# A minibinder against a Corynebacterium DUF5318 domain-containing protein

Target sequence: MFAYRYEISHEWARRQTLRDFHAGRLLLSDVCDADFLLRTASEFHGSPAERPCPICGGEMRDVKWVYGDALGRRANTARSEDEIDRLVAEVGPITVHFVEVCPECKWNYLCKAFTACPVG

Starting binder: QNANSRTEANRAFQERIREMLEGGFEEGGLYAREAMREFERQMESATSREERWELYKRFMALL

Structure prediction before any mutation:
């Protein structure tokens, strides 16, 4: 059992990035740059996002990426909620990044970060 | 400068993905990019989700 704590939201920075793009200060290639691995991981480890791609309007996927010194080689990988629960039970608190990915146009953004903490 | 206006956290996230690709092969960047291009070609040729899943698993085993 785990809970997400210590939220860091990047939603304001996301809005600023989109304003910069629509004003012409950023190119399409500056914002639609999701690597092939990220896009592919979102296909197999992601879940449907609730909001559409802010660039192309297409369906996005949400991916949870995990980090932490105690994870060793398991750090920097995409994980499900069940997998995160098992990891936290094994190694204690870990960092989880919520990333949105558009497989159509390659928009991607790290929307928020949490610490996944054991409960009880 | 030429950096996009993304937060440093967002840039660091993308850099960690790049580093994982490069660190998964003995010589790093060059072999990783060649392996990624081959993986991309194979995924683009795949016609089913099952085929794509098997290709993905094989590629991830190399990292």
């Amino acid at each position: 059992m785990f809970a997400y704590r210590y939220e860091i939201s990047h939603e304001w920075a996301r809005r600023q990035t989109l304003r910069d793009f629509h004003a012409g200060r950023l190119l399409l290639s500056d914002v639609c740059d999701a690597d092939f691995l990220l896009r592919t991981a979102s296909e197999f480890h992601g879940s449907p996002a609730e909001r559409p791609c802010p660039i192309c309007g297409g369906e996005m996927r949400d991916v949870k990426w995990v980090y932490g010194d105690a994870l060793g080689r398991r750090a920097n990988t995409a994980r499900s909620e069940d997998e995160i629960d098992r990891l936290v039970a094994e190694v204690g608190p870990i960092t989880v990044h919520f990333v949105e990915v558009c497989p159509e146009c390659k928009w991607n953004y790290l929307c928020k970060a949490f610490t996944a903490c054991p409960v009880g | 400068q030429n950096a996009n206006s993304r937060t440093e956290a967002n840039r660091a996230f993308q850099e960690r993905i790049r580093e994982m690709l490069e660190g998964g092969f003995e010589e790093g960047g060059l072999y990783a990019r060649e392996a990624m291009r081959e993986f991309e070609r194979q995924m683009e040729s795949a016609t089913s989700r099952e085929e794509r899943w098997e290709l993905y698993k094989r590629f991830m085993a190399l990292l």

All structures and binding outcomes here were computed, and none was measured in an experiment.

## The binder's N-terminal loop and helix 1

Trial 1 made Asn10Gln and Arg16Gly in the binder's helix 1. Asn10 had rested on the target's Tyr109, while Arg16 lay against its Tyr67 and hydrogen-bonded to its His97. The variant was predicted to bind worse than its parent, the starting design, and was dropped. It could not be placed reliably on the target. Glycine removes a side chain and loosens helices, a plausible cost, but the mutations were not separated.

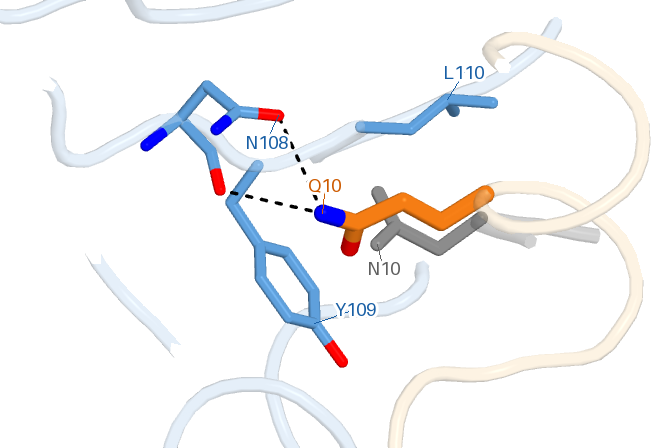
Asn10Gln, with the old side chain in gray, the new one in orange and the target's Asn108, Tyr109 and Leu110 in blue. The close-ups each come from a single predicted structure, whose polar contacts are dashed; some don't hold up in repeat predictions, and the text doesn't count them.

Trial 2 paired Ser5Asn in the loop with Arg49Met in helix 3. Ser5 had only grazed the target, whereas Arg49 formed a salt bridge with target Glu43 and leaned on target Phe44. Predicted binding was reduced, and the parent stayed. No dependable pose emerged, perhaps because methionine could not replace the charge pair.

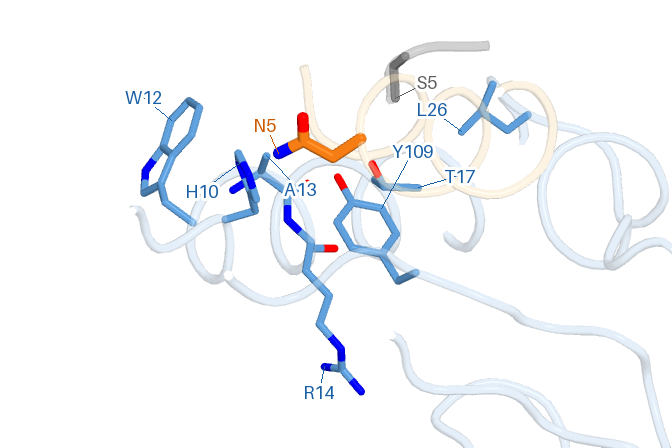
Ser5Asn, overlaid on the parent's pose near the target's Ala13, Thr17 and Leu26.

Trial 3 combined Thr7Ser, Arg16Ala, Arg18Glu and Glu26Arg. Thr7 had touched target Ala13, and Arg16 target Tyr67 and His97; the other two made no lasting contact. The set underperformed in silico and was discarded. Its placement was uncertain, though it shared the loss of the Arg16 side chain with trial 1.

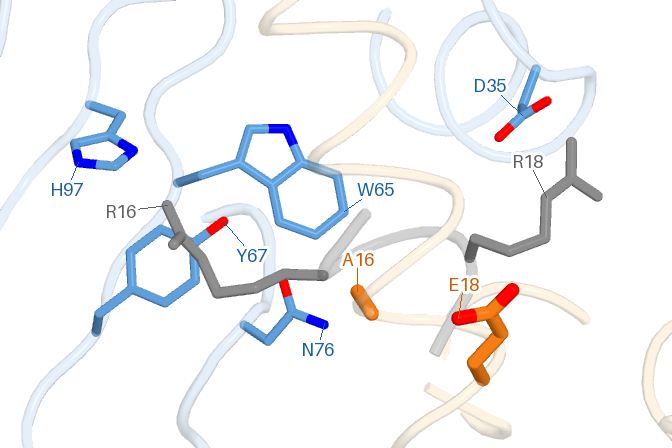
Arg16Ala and Arg18Glu, overlaid on the parent's pose near the target's Asp35, Tyr67 and His97.

Trial 4 introduced Asn10Leu, Arg18His and, in helix 2, Met36Tyr. Asn10 had met target Tyr109 and Met36 target Phe36, while Arg18 had no steady partner. The predicted effect was negative, leaving the parent in place. Without a trustworthy pose, lost polarity at position 10 and added bulk at 36 both remained possible causes.

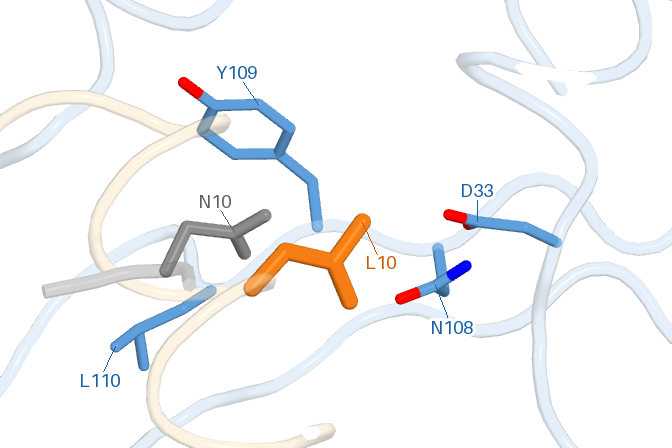
Asn10Leu, overlaid on the parent's pose near the target's Asp33, Asn108, Tyr109 and Leu110.

## The hydrophobic patches and their borders

Trial 5 made Asn10Tyr, beside target Tyr109, along with Arg52Lys, Trp53Glu and Tyr56Leu in helix 3. Arg52 had paired with target Glu43, and Trp53 had covered target Phe44. Tyr56 had nestled among the target's Thr40, Ala41, Phe44 and His45, hydrogen-bonding to the last. The variant was predicted to bind worse and was rejected. No clear binding mode was found; leucine may have been too short to fill the tyrosine's place.

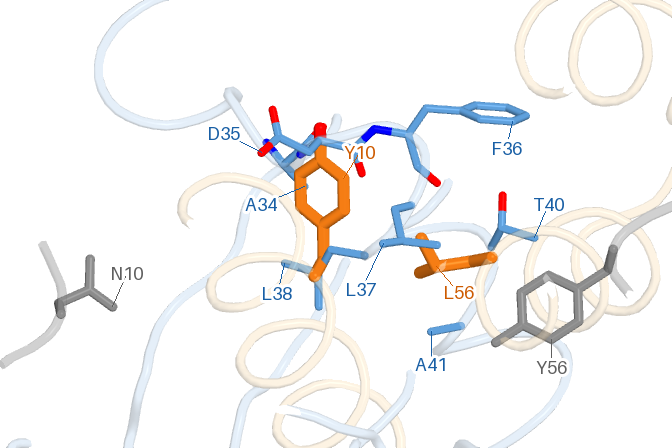
Asn10Tyr and Tyr56Leu, overlaid on the parent's pose with the target's Leu37, Thr40 and Ala41.

Trial 6 joined Arg6Gly and Thr7Pro to Trp53Glu. Arg6 had engaged the target through a salt bridge to Asp33, a hydrogen bond to the Val31 backbone and packing against Tyr109. Thr7 and Trp53 had touched target Ala13 and Phe44, respectively. The combination underperformed in silico and was not kept. Its pose was unresolved, but losing the arginine's polar links was a plausible cause.

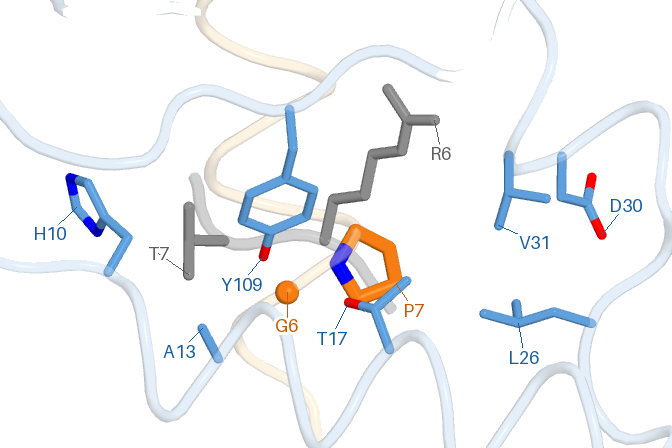
Arg6Gly and Thr7Pro with the target's Ala13, Val31 and Tyr109.

Trial 7 tested Ser5Ala, Phe13Leu and Leu21Met. Ser5 had skimmed the target, while in helix 1 Phe13 sat against target Leu38, Trp65 and Val99, and Leu21 against target Leu37. Predicted binding was essentially unchanged, so the parent remained. Leu13 still reached the target's Trp65 and Val99 but not its Leu38, Met21 kept the old contact, and binder Gln14 gained a hydrogen bond to the backbone of target Asp35. These sites apparently tolerated other hydrophobic side chains.

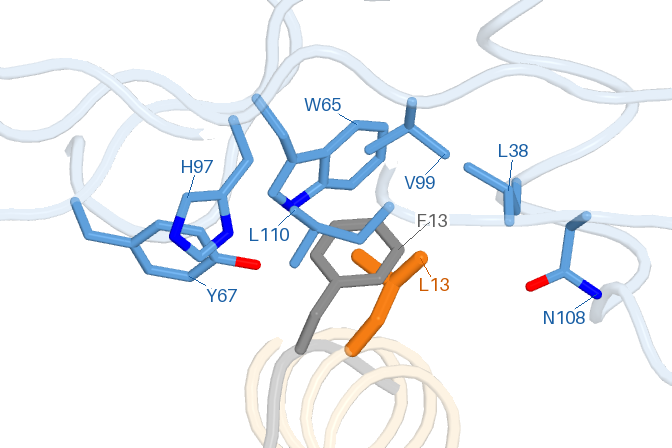
Phe13Leu with the target's Leu38, Trp65 and Val99.

Trial 8 comprised Arg6Val, Ile17Gly and Glu40Leu. Arg6 had paired with target Asp33, and Ile17 had lain on target Leu38 and Trp65. Glu40, in helix 2, had touched target Phe36 and formed a salt bridge with target Arg39. The predicted effect was negative, and the set was dropped. No reliable complex was modelled, possibly because charge pairs and hydrophobic packing were removed together.

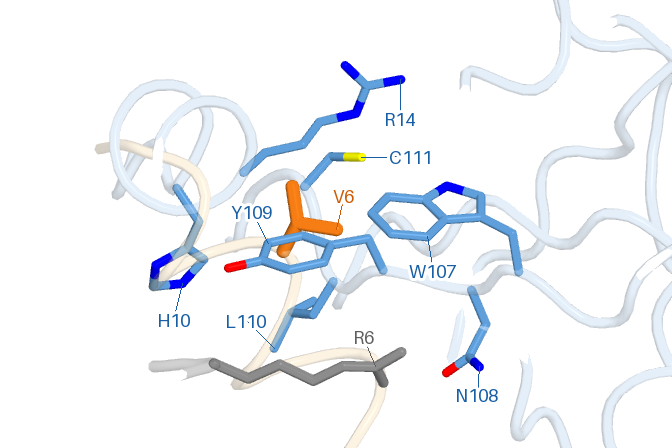
Arg6Val, overlaid on the parent's pose near the target's His10, Asn108 and Tyr109.

Trial 9 made Met20Leu and Glu40Trp. Met20, in helix 1, had contacted target Leu37 and Asn76, and Glu40 target Phe36 and Arg39. Predicted binding was reduced, and neither mutation was retained. The pose was indeterminate; a branched leucine or bulky tryptophan may have fitted less well than the flexible originals.

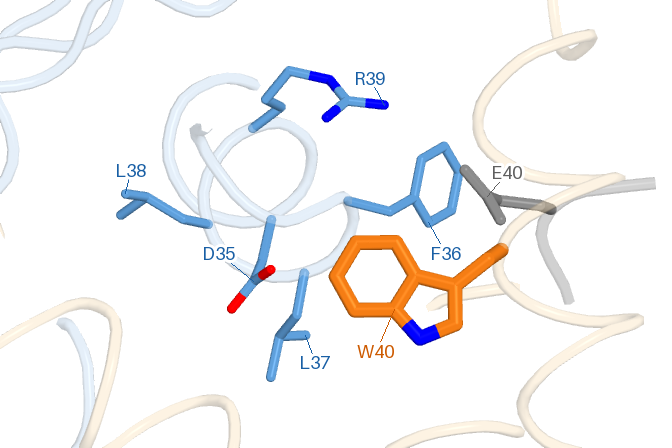
Glu40Trp, overlaid on the parent's pose near the target's Phe36 and Arg39.

## The target's Asn108 strand and the interface rim

Trial 10 brought together Ser5Ala and Asn10Gln. Ser5 had brushed the target's Thr17, Asp20 and Leu26, and Asn10 had rested on its Tyr109. The pair outperformed the parent in silico and replaced it. Ala5 made no steady contact, while Gln10 kept the packing and added hydrogen bonds to target Asn108 and the backbone of target Leu110. Glutamine's extra methylene probably brought its amide within reach of the strand, although neither mutation was tested alone.

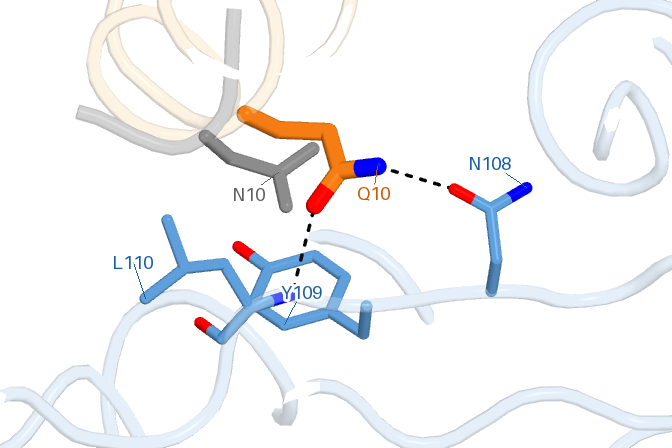
Asn10Gln with the target's Asn108, Tyr109 and Leu110.

Trial 11 made Gly24Ala in helix 1 and Glu34Asp in helix 2, both at positions without steady target contacts. The predicted effect was positive, and both were carried forward. Neither new residue engaged the target, but the backbone of binder Asn4 now hydrogen-bonded to target Thr17, and binder Thr7 met target His10. Alanine may have steadied the helix; the contacts offered no direct explanation.

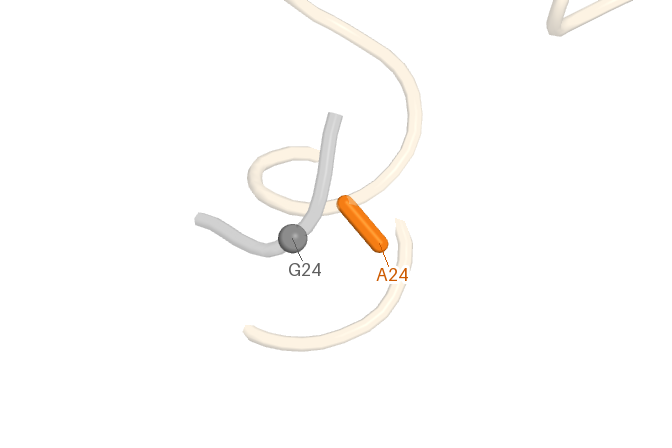
Gly24Ala, with no target residue close enough to be drawn.

Trial 12 combined Thr7Pro, Leu21Ile, Trp53Glu and Lys57Glu. The first three positions had touched the target's His10, Leu37 and Phe44, respectively, and Lys57 had no regular partner. The variant was predicted to bind better and became the parent. Pro7 lay on target Ala13, Ile21 and Glu53 kept their predecessors' partners, and Glu57 hydrogen-bonded to target His45. Among other shifts, binder Gln10 gained a hydrogen bond to the backbone of target Asn108, while binder Asn4 and Arg6 lost theirs to target Thr17 and Val31. The gains presumably outweighed the losses. With Thr7Pro and Trp53Glu accepted here, Arg6Gly became the likelier liability in trial 6.

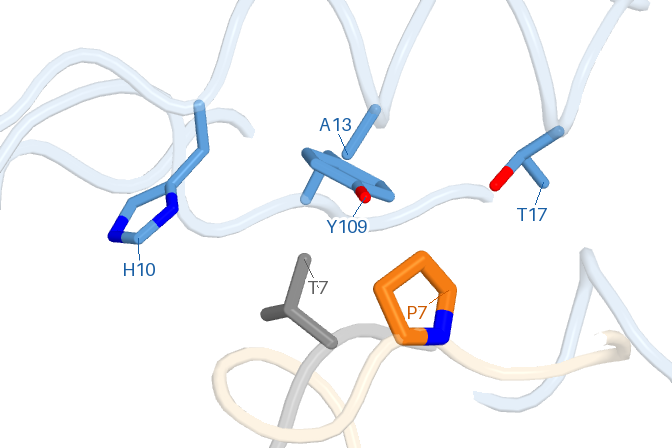
Thr7Pro with the target's His10, Ala13, Thr17 and Tyr109.

## The target helix from Phe36 to His45

Trial 13 made Gln10Leu, Phe39Val, Glu40Met and Tyr56His. Gln10 had hydrogen-bonded to the target strand, Phe39 and Glu40 had met target Phe36, and Tyr56 had spanned target Leu37, Thr40, Ala41, Phe44 and His45. Predicted binding was sharply reduced, and the parent stood. There was no credible pose to inspect, but leucine cannot make glutamine's side-chain hydrogen bonds, and smaller residues at 39 and 56 probably left gaps.

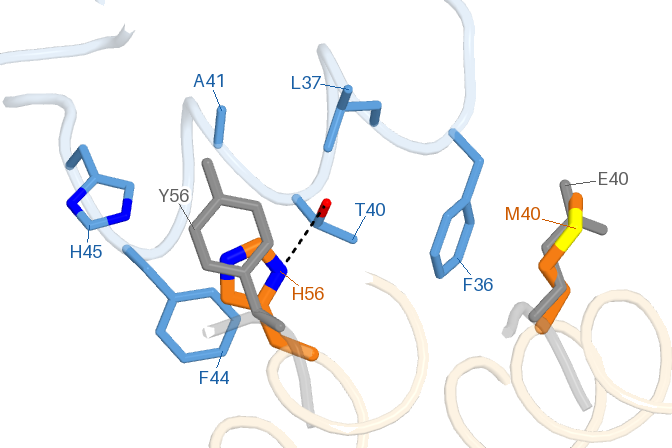
Tyr56His and Glu40Met with the target's Phe36, Leu37, Phe44 and His45.

Trial 14 tested Arg18Thr, Met20Glu, Glu40Trp and Tyr56Met. Arg18 had lacked a steady contact, Met20 had touched target Asn76, and Glu40 and Tyr56 had lain along the target helix. The variant underperformed by a wide margin in silico and was discarded. It could not be positioned with confidence. Glu40Trp and the loss of Tyr56 had each appeared in earlier setbacks, making both suspects.

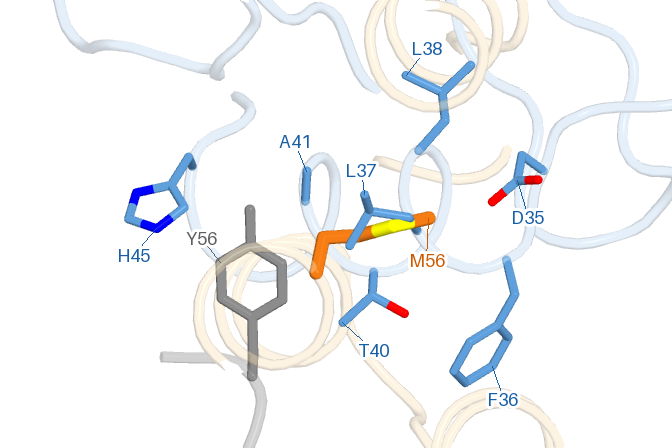
Tyr56Met, overlaid on the parent's pose near the target's Leu37, Thr40, Ala41 and His45.

Trial 15 introduced Met36Leu, Arg49Glu and Glu53Ile. Met36 had rested on target Phe36, and the other two on target Phe44. The predicted effect was strongly negative, so none was kept. Leu36 lost its contact, Ile53 retained its own, and Glu49 sat close to target Glu43, suggesting charge repulsion. Binder Tyr56 replaced Glu57 as the hydrogen-bond partner of target His45, and both Tyr56 and binder Met60 came away from target Leu37.

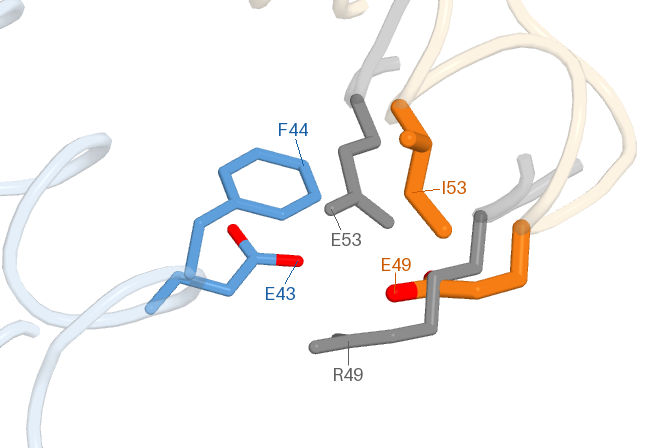
Arg49Glu and Glu53Ile with the target's Glu43 and Phe44.

## The helix 1 and helix 3 flanks

Trial 16 made Ala9Pro and Gln14Asn in helix 1 and Tyr31Ser in the following loop. Ala9 had touched target His10, Gln14 had hydrogen-bonded to target Asp33, and Tyr31 had no stable contact. Predicted binding was improved, giving a new parent. Pro9 stayed against target His10, Asn14 hydrogen-bonded to target Asn108, and Ser31 remained unengaged. Proline is often tolerated at a helix's start, and the shorter amide may have suited the strand, but their contributions were not separable.

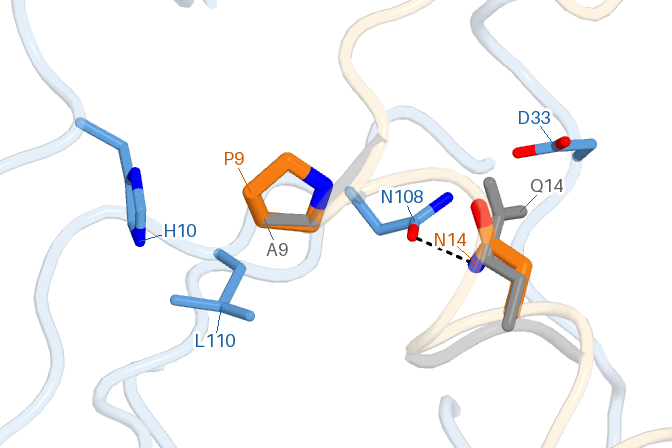
Gln14Asn and Ala9Pro with the target's His10, Asp33 and Asn108.

Trial 17 paired Met36Gln with Arg49Val. Met36 had lain on target Phe36. Arg49 had leaned on target Phe44, formed a salt bridge with target Glu43 and hydrogen-bonded to that residue's backbone. The variant was predicted to bind far worse and was dropped. Gln36 merely grazed target Asp35, and Val49 scarcely reached target Phe44. Both positions had also changed in trial 15, so either loss could have been responsible.

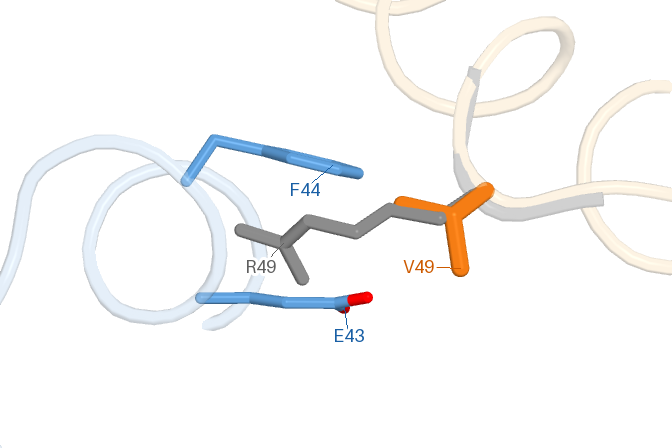
Arg49Val with the target's Glu43 and Phe44.

Trial 18 placed Arg52Phe, Tyr56Thr and Ala61Gln in helix 3. Arg52 had paired with target Glu43 and touched target Phe44, Tyr56 had stretched along the target helix, and the Ala61 backbone had hydrogen-bonded to target Arg73. The set greatly underperformed in silico and was rejected. No convincing pose resulted, plausibly because a salt bridge and the tyrosine's broad packing surface were both removed.

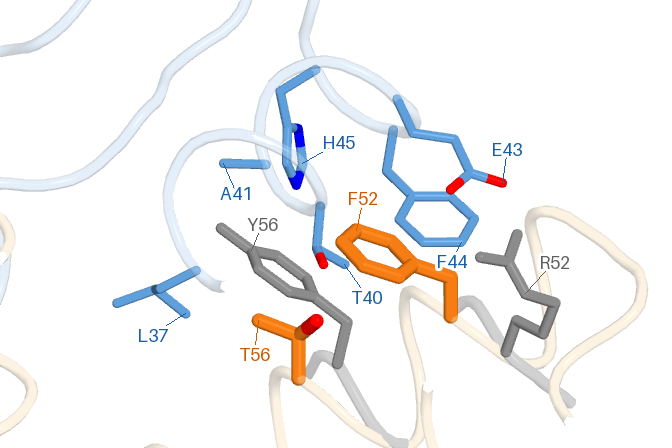
Tyr56Thr and Arg52Phe, overlaid on the parent's pose near the target's Leu37, Glu43, Phe44 and His45.

Trial 19 made Arg18Lys and Gly28Lys in helix 1 and Arg37Ala in helix 2. None of the old residues had consistently touched the target. The predicted effect was positive, and the mutations were kept. Only Lys18 reached the target, brushing its Asp35, and binder Arg49 lost its hydrogen bond to the backbone of target Glu43. The contacts did not explain the gain, though replacing a helical glycine may have stabilized the binder.

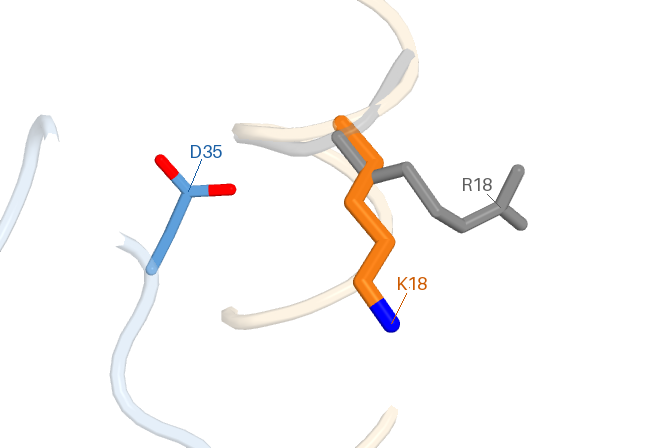
Arg18Lys with the target's Asp35.

## The interface as a whole

The trial 19 design, which accumulated the mutations of trials 10, 11, 12, 16 and 19, was the best overall and was predicted to bind far better than the start.

Final binder: QNANARPEPQRAFNERIKEMIEGAFEEKGLSARDAMAEFERQMESATSREEREELYERFMALL

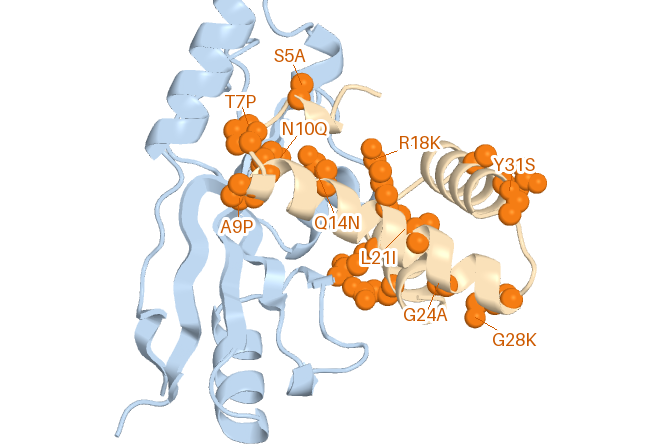
The final complex, with the target in pale blue, the binder in pale orange and side chains that differ from the start as orange spheres.

Along the target's Asn108 to Leu110 strand, the predictions favored hydrogen-bonding amides, glutamine at binder position 10 and asparagine at 14, with Arg6 nearby to pair with target Asp33. The target's Leu37, Leu38, Trp65 and Val99 suited hydrophobic side chains at binder positions 13, 17 and 21, with some latitude at 13 and 21. Binder Arg16 and Met20 bordered this patch at target Tyr67 and Asn76.

On the target helix, the favored design surrounded Phe36 with binder Met36, Phe39, Glu40 and Met43. It placed arginines at 49 and 52 near target Glu43 and Phe44, laid Tyr56 along the helix, and offered Glu57 to target His45. Replacing helical glycines outside the interface also accompanied predicted gains.

The predictions disfavored variants that put glycine at a contact position, leucine or tyrosine at 10, tryptophan at 40, or a neutral or acidic residue at 49, as well as all those that replaced Met36 or Tyr56. Because every trial changed several residues, each of these preferences remained an inference.